Student: The target is the bacterial DNA-binding protein HU: MNKAEIITAIADELMLTKRSVEEIINLFCDTVIETLAKGEEVKLTGFGTFQTRERKERRGVSPQTGAEIVIPSGRTIVFKPSKLLKEKVQ

The starting design is a 93-residue minibinder: SDLFESIFFIIKFLRRLRKAEKRGKLSKKTVKKINKVMLKIVISSKEFKAFFGEEGKEEFLEFVEKVLKKDLTDEEVKKELRKFFKKMKKKAQ

Predicted complex (target, then binder):
Amino acid sequence: MNKAEIITAIADELMLTKRSVEEIINLFCDTVIETLAKGEEVKLTGFGTFQTRERKERRGVSPQTGAEIVIPSGRTIVFKPSKLLKEKVQ
Amino acid sequence: SDLFESIFFIIKFLRRLRKAEKRGKLSKKTVKKINKVMLKIVISSKEFKAFFGEEGKEEFLEFVEKVLKKDLTDEEVKKELRKFFKKMKKKAQ
Repeated sequence: MNKAEIITAIADELMLTKRSVEEIINLFCDTVIETLAKGEEVKLTGFGTFQTRERKERRGVSPQTGAEIVIPSGRTIVFKPSKLLKEKVQ
Repeated sequence: SDLFESIFFIIKFLRRLRKAEKRGKLSKKTVKKINKVMLKIVISSKEFKAFFGEEGKEEFLEFVEKVLKKDLTDEEVKKELRKFFKKMKKKAQ
């Protein structure tokens, strides 16, 4: 099921235009993105939690040169399903 | 707490819906419908009922409407939400 199919299903269910539903979905996604970018979690009751996890700066070896390099810190995005989501998917 | 963070996220999203309405991208009718759906999800949750009870439902809805009408930053919204949670916690004691 792709984005366009999801938009159509929601538009039909709520009797809204596809354009309005697309706008709503984009605003929701942008809210998630901006929240995570600030280092905050997104908790969706009954579904799960989106969070960031920091990877600390460390030293490594360049695969190109063999020289010691600094691997900069970064963030990854992790999704932790709720208990309810896990139960329903089993 | 999980409930606080869930409500804070929902309020941020609802504020963006209101901005889209003011910019003419969404009708007032559409925004009202989505607000109702999103708030109903929060109110129906076990976490909400455990903290606010059935009695806290109307006060929560009034709080959300008040915050949505104001031009607040995300940090100001979070501060107002903390005050609201403290108020409701005292009433539950």

How does it sit?

Tutor: Its first helix lays F9 and F13 on a hydrophobic patch around target F28, flanked by polar contacts. The following loop and second helix cover target I24 and its neighbours. All structures and outcomes here are computed by a model, not measured.

Student: The first round makes F9L and R16K. Binder F9 rests on target F28, T31, V32, V42 and L44, while R16 hydrogen-bonds to target D30 and T31 and pairs with E34. Is binding gained or reduced?

Tutor: Greatly reduced, the model predicts, and it cannot place the binder reliably. Leucine may underfill the ring's pocket, though the two substitutions aren't separated.

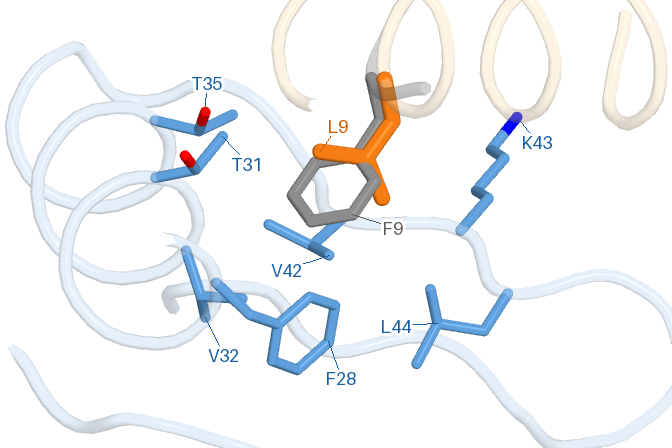
F9L near target F28, V42 and L44, with the old side chain gray, the new one orange and target residues blue. In every panel, a dashed line is a polar contact in that particular model; the text follows the consensus of the predictions, so the two can differ.

Student: How would R16Q with L17I change engagement? Binder R16 holds that polar network, and L17 touches target I24.

Tutor: Predicted engagement weakens, and the pose becomes uncertain. Glutamine cannot form a salt bridge with target E34, and branched isoleucine may fit differently.

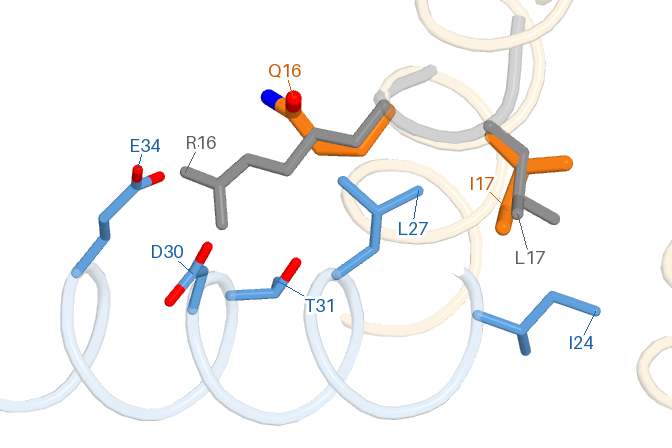
R16Q and L17I near target I24, T31 and E34.

Student: Is binding lost with K12Q, L26R and S45P? Binder K12 bonds to target T35 and E40, L26 lies against target S20, E23 and I24, and S45 grazes target T45.

Tutor: Yes, predicted binding declines sharply, with no dependable pose. Removing a salt bridge and putting charge on a nonpolar contact could both hurt.

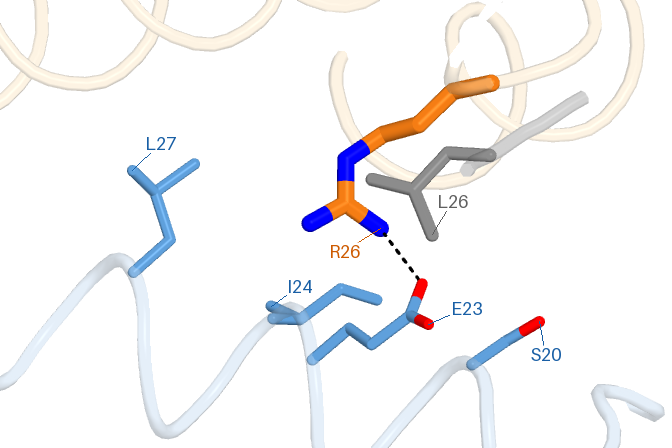
L26R near target S20, E23 and I24.

Student: Are L17N and E47V harmful or helpful? Binder L17 meets target I24, while E47 only brushes target T45.

Tutor: Very harmful in the prediction, which finds no settled arrangement. Polar asparagine is probably a poor partner for that isoleucine.

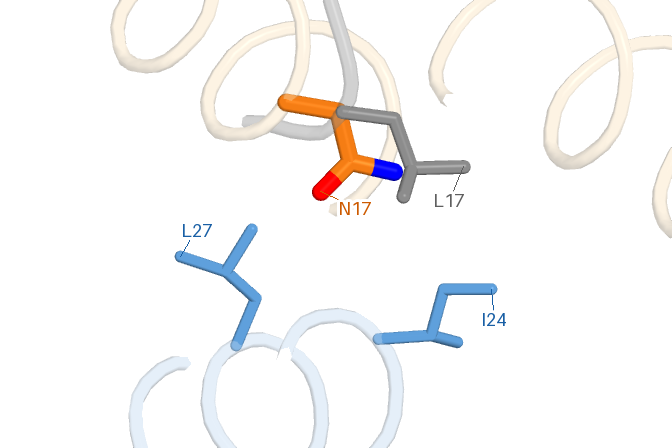
L17N near target I24 and L27.

Student: Next are F8W and T30E. Binder F8 skims target E40, and T30 touches target L16. Is this a stronger binder than the parent sequence, or a weaker one?

Tutor: A stronger one, as predicted, so both substitutions carry forward. Binder E30 keeps the contact with target L16 and adds a hydrogen bond to S20, which may explain the gain. W8 still only skims target E40, and binder D74 loses its salt bridge to target K38.

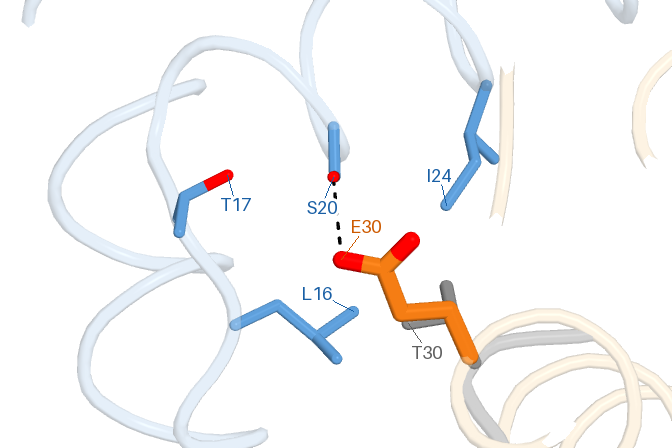
T30E near target L16 and S20.

Student: Is binding gained or reduced with E30T, I34L and E80K? Binder E30 has that new bond, I34 touches target I24, and E80 has no steady partner.

Tutor: Heavily reduced in the model, leaving the pose unresolved. The starting design docks with threonine at 30, so that reversal alone seems an insufficient explanation.

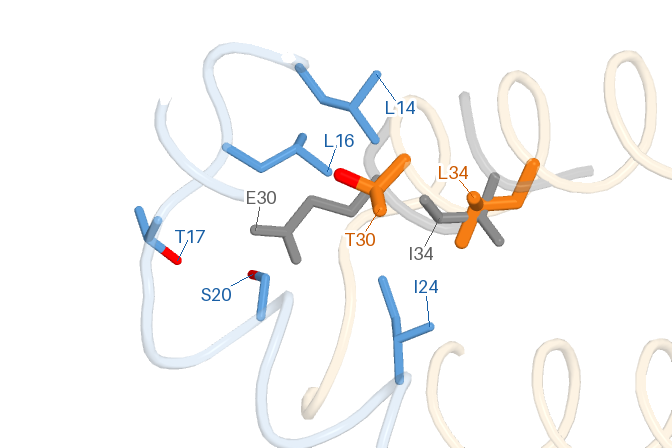
E30T and I34L near target L16, S20 and I24.

Student: How would F13M, R16K, E30S and E47Q change engagement? Binder F13 covers target L27 and F28, R16 meets target T31 and E34, E30 meets target L16 and S20, and E47 grazes target T45.

Tutor: Predicted engagement weakens greatly, without a trustworthy pose. Losing the flat ring at 13 is one possible cause among four.

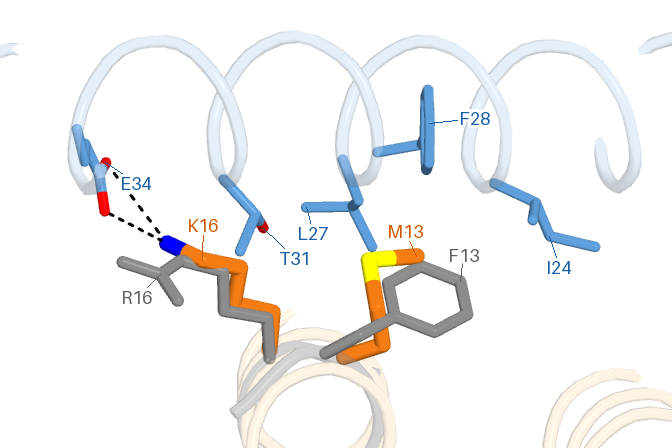
F13M and R16K near target L27, F28 and E34.

Student: Is binding lost with S6A and G56A? Binder S6 hydrogen-bonds to target T45 and the K43 backbone, while G56 makes no lasting contact.

Tutor: No, predicted binding is about preserved, and the parent sequence stays. A6 barely reaches those residues and A56 contacts nothing steadily. The serine's bonds seem dispensable, perhaps because water can replace them.

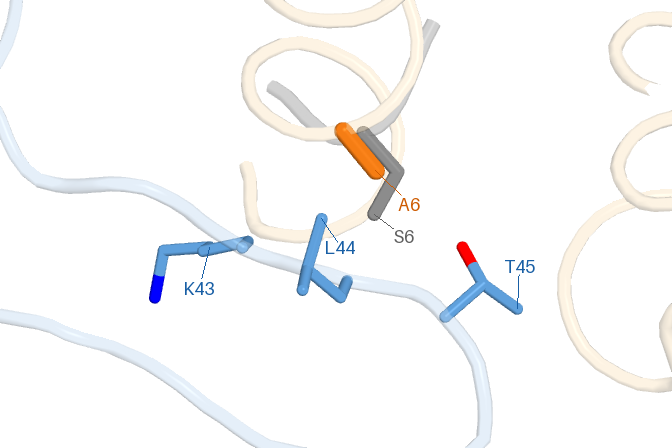
S6A near target K43 and T45.

Student: Are F13A and K25H harmful or helpful? Binder F13 sits on target L27 and F28, and K25 leans on target E23.

Tutor: Very harmful, by prediction, with no clear docking. Alanine probably leaves a hydrophobic gap, and mostly neutral histidine offers the glutamate less attraction.

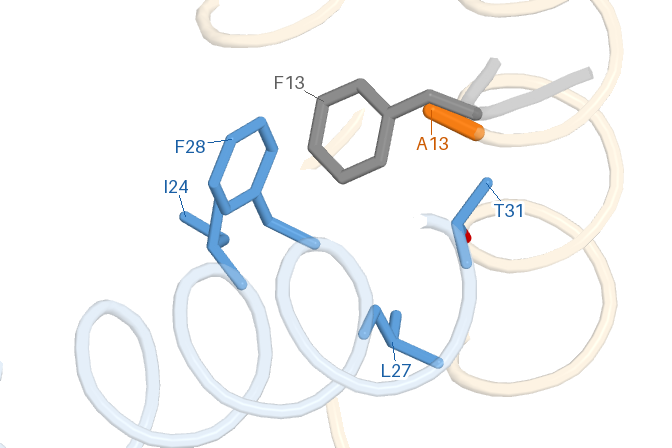
F13A near target L27 and F28.

Student: Now V37I, M38F and D74E. Binder V37 and M38 have no steady target contact, and D74 hardly reaches target K38. Stronger or weaker than the parent sequence?

Tutor: Much stronger in the prediction, and this becomes the parent sequence. Binder I37 reaches target L14, F38 meets target F28, and E74 forms a salt bridge with target K38, despite lying near the like-charged target E34. Each substitution plausibly closes a gap, though their shares are unknown.

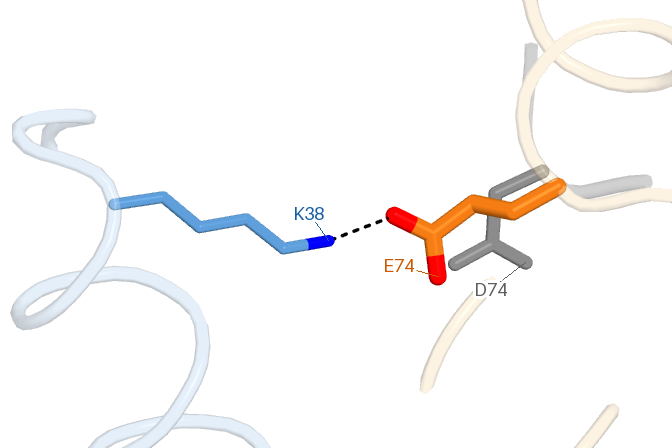
D74E near target K38.

Student: Is binding gained or reduced with K12I, L17E and K33D? Binder K12 bonds to target T35 and E40, L17 touches target I24, and K33 bonds to the target L14 backbone.

Tutor: Steeply reduced, the model suggests, and the placement is unreliable. Both lysines' hydrogen-bond donors go, and an acid arrives beside nonpolar surface, any of which could matter.

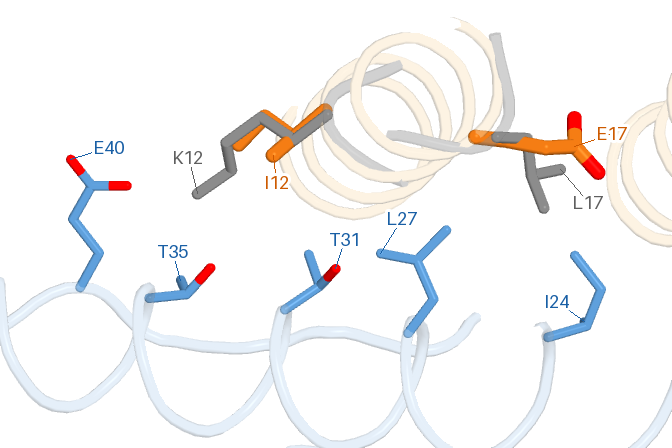
K12I and L17E near target I24, T35 and E40.

Student: How would F13A with E47L change engagement? Binder F13 still covers target L27 and F28, and E47 brushes target T45.

Tutor: Modelled engagement weakens severely, again with no firm pose. Two different pairings with F13A now fare badly, which points toward the missing ring.

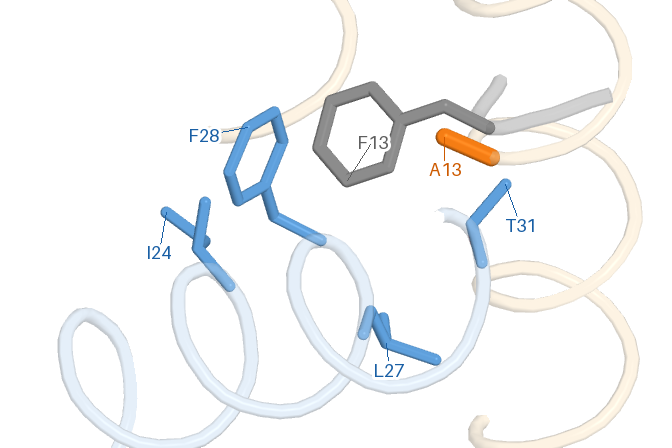
F13A near target I24, L27 and F28.

Student: Is binding lost with E5T, S6A, R16K and K25R? Binder E5 touches target K43 but lies near acidic E40, and S6 bonds to target K43 and T45. Binder R16 meets target T31 and E34, and K25 touches target E23.

Tutor: No, predicted binding is gained, and all four carry forward. T5 contacts target E41 and K43, A6 rests on target K43, and R25 adds a salt bridge to target E23. K16 keeps both partners and adds target D30. Less repulsion and an extra ion pair may explain the gain. Lysine can evidently serve at 16, so the earlier losses with R16K more likely come from its companions.

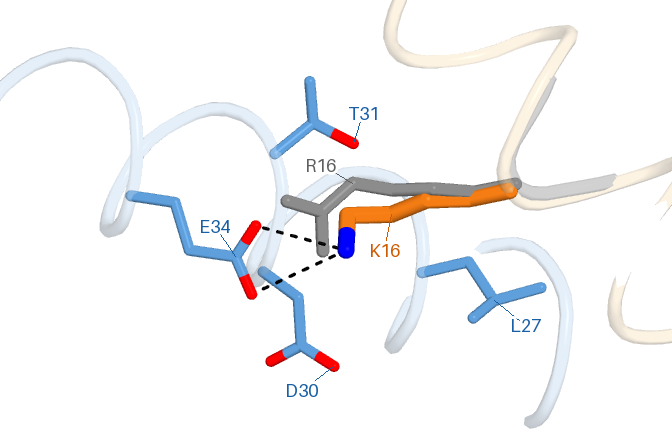
R16K near target D30, T31 and E34.

Student: Are F9V, E30Y, I37L and E74Y harmful or helpful? Binder F9 fills its pocket by target F28, while E30, I37 and E74 meet target S20, L14 and K38 respectively.

Tutor: Very harmful as modelled, with no convincing complex. Valine, like leucine, may be too small at 9, though both glutamates are also gone.

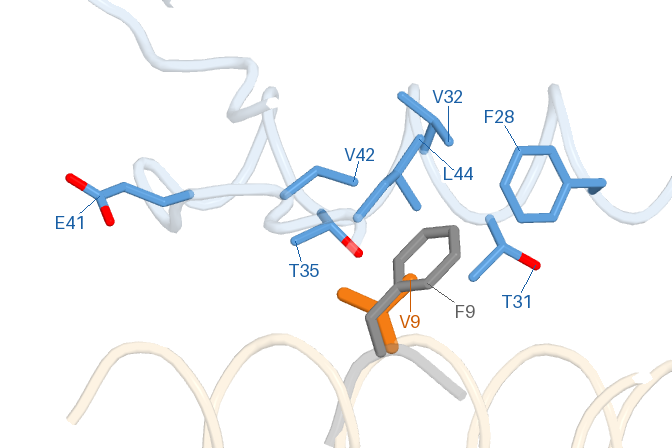
F9V near target F28, V32, V42 and L44.

Student: Consider A6P, F13W, L26R and I34R. Binder A6 touches target K43, F13 covers target L27, F28 and T31, and L26 and I34 share target I24. Stronger or weaker than the parent sequence?

Tutor: Far weaker by prediction, and the pose is in doubt. Proline may disrupt the helix, tryptophan may crowd its site, and two arginines face nonpolar surface.

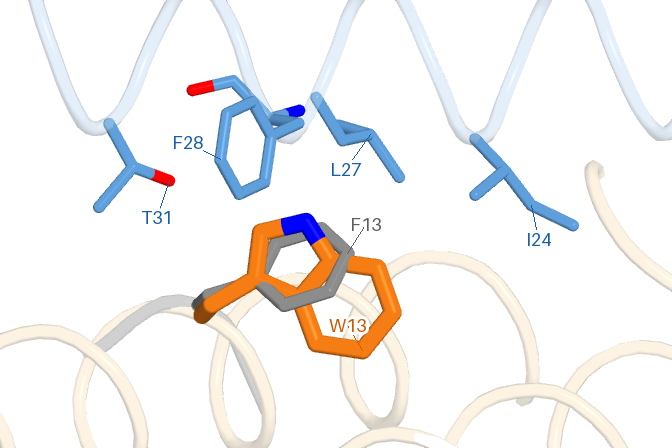
F13W, laid onto the parent sequence's pose, near target L27, F28 and T31.

Student: Is binding gained or reduced with D2N, F13L and I37L? Binder D2 touches target K43, F13 covers target L27, F28 and T31, and I37 meets target L14.

Tutor: Reduced in the prediction, though the binder still docks. N2 and L37 keep their partners, but L13 loses target T31. Binder K16 loses target D30, while binder I34 and S45 pick up target L16 and T45. Leucine's smaller footprint at 13 may contribute, as may the lost charge at 2.

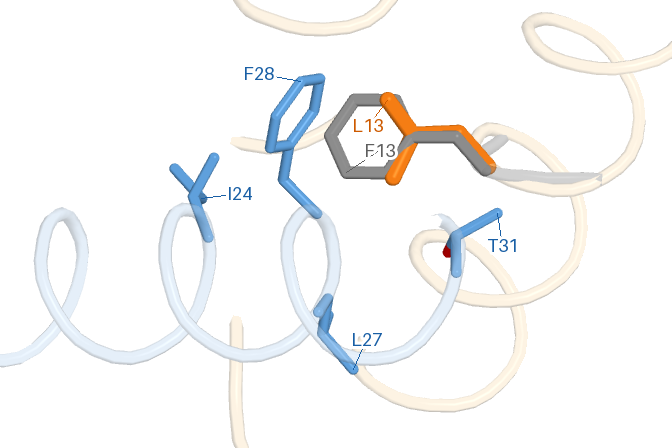
F13L near target L27, F28 and T31.

Student: Which design is best overall?

Tutor: The one carrying E5T, S6A, F8W, R16K, K25R, T30E, V37I, M38F and D74E, predicted to bind far better than the start. In its confidently modelled interface, binder W8 and K78 also bond to target E40. Its sequence is: SDLFTAIWFIIKFLRKLRKAEKRGRLSKKEVKKINKIFLKIVISSKEFKAFFGEEGKEEFLEFVEKVLKKDLTEEEVKKELRKFFKKMKKKAQ

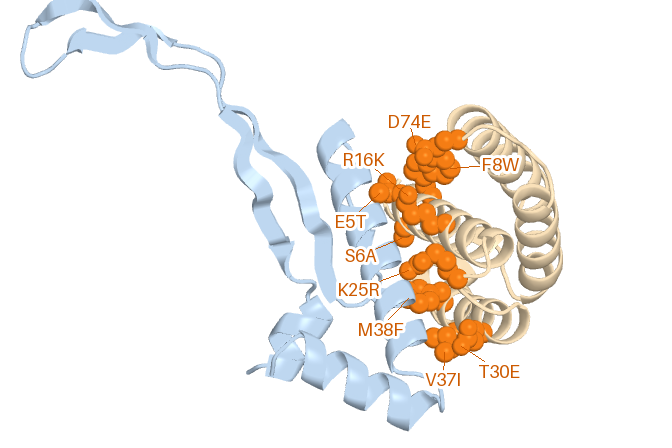
The final complex, with the target pale blue, the binder pale orange and side chains that differ from the start as orange spheres.

Student: What does this target want from a binder?

Tutor: The predictions favor phenylalanines at binder positions 9, 13 and 38 around target F28, with nonpolar side chains at 17, 26, 34 and 37 toward target I24 and L14. At the rim, they favor positive charges at binder 12, 16 and 25, facing target E40, E34 and E23, and glutamates at binder 30 and 74, reaching target S20 and K38. Small neutral residues suit binder 5 and 6.

They argue against shrinking the rings at 9 and 13, putting polar or charged groups against target I24, or giving up the rim's salt bridges. Since substitutions always come in groups, each single-position preference remains an inference.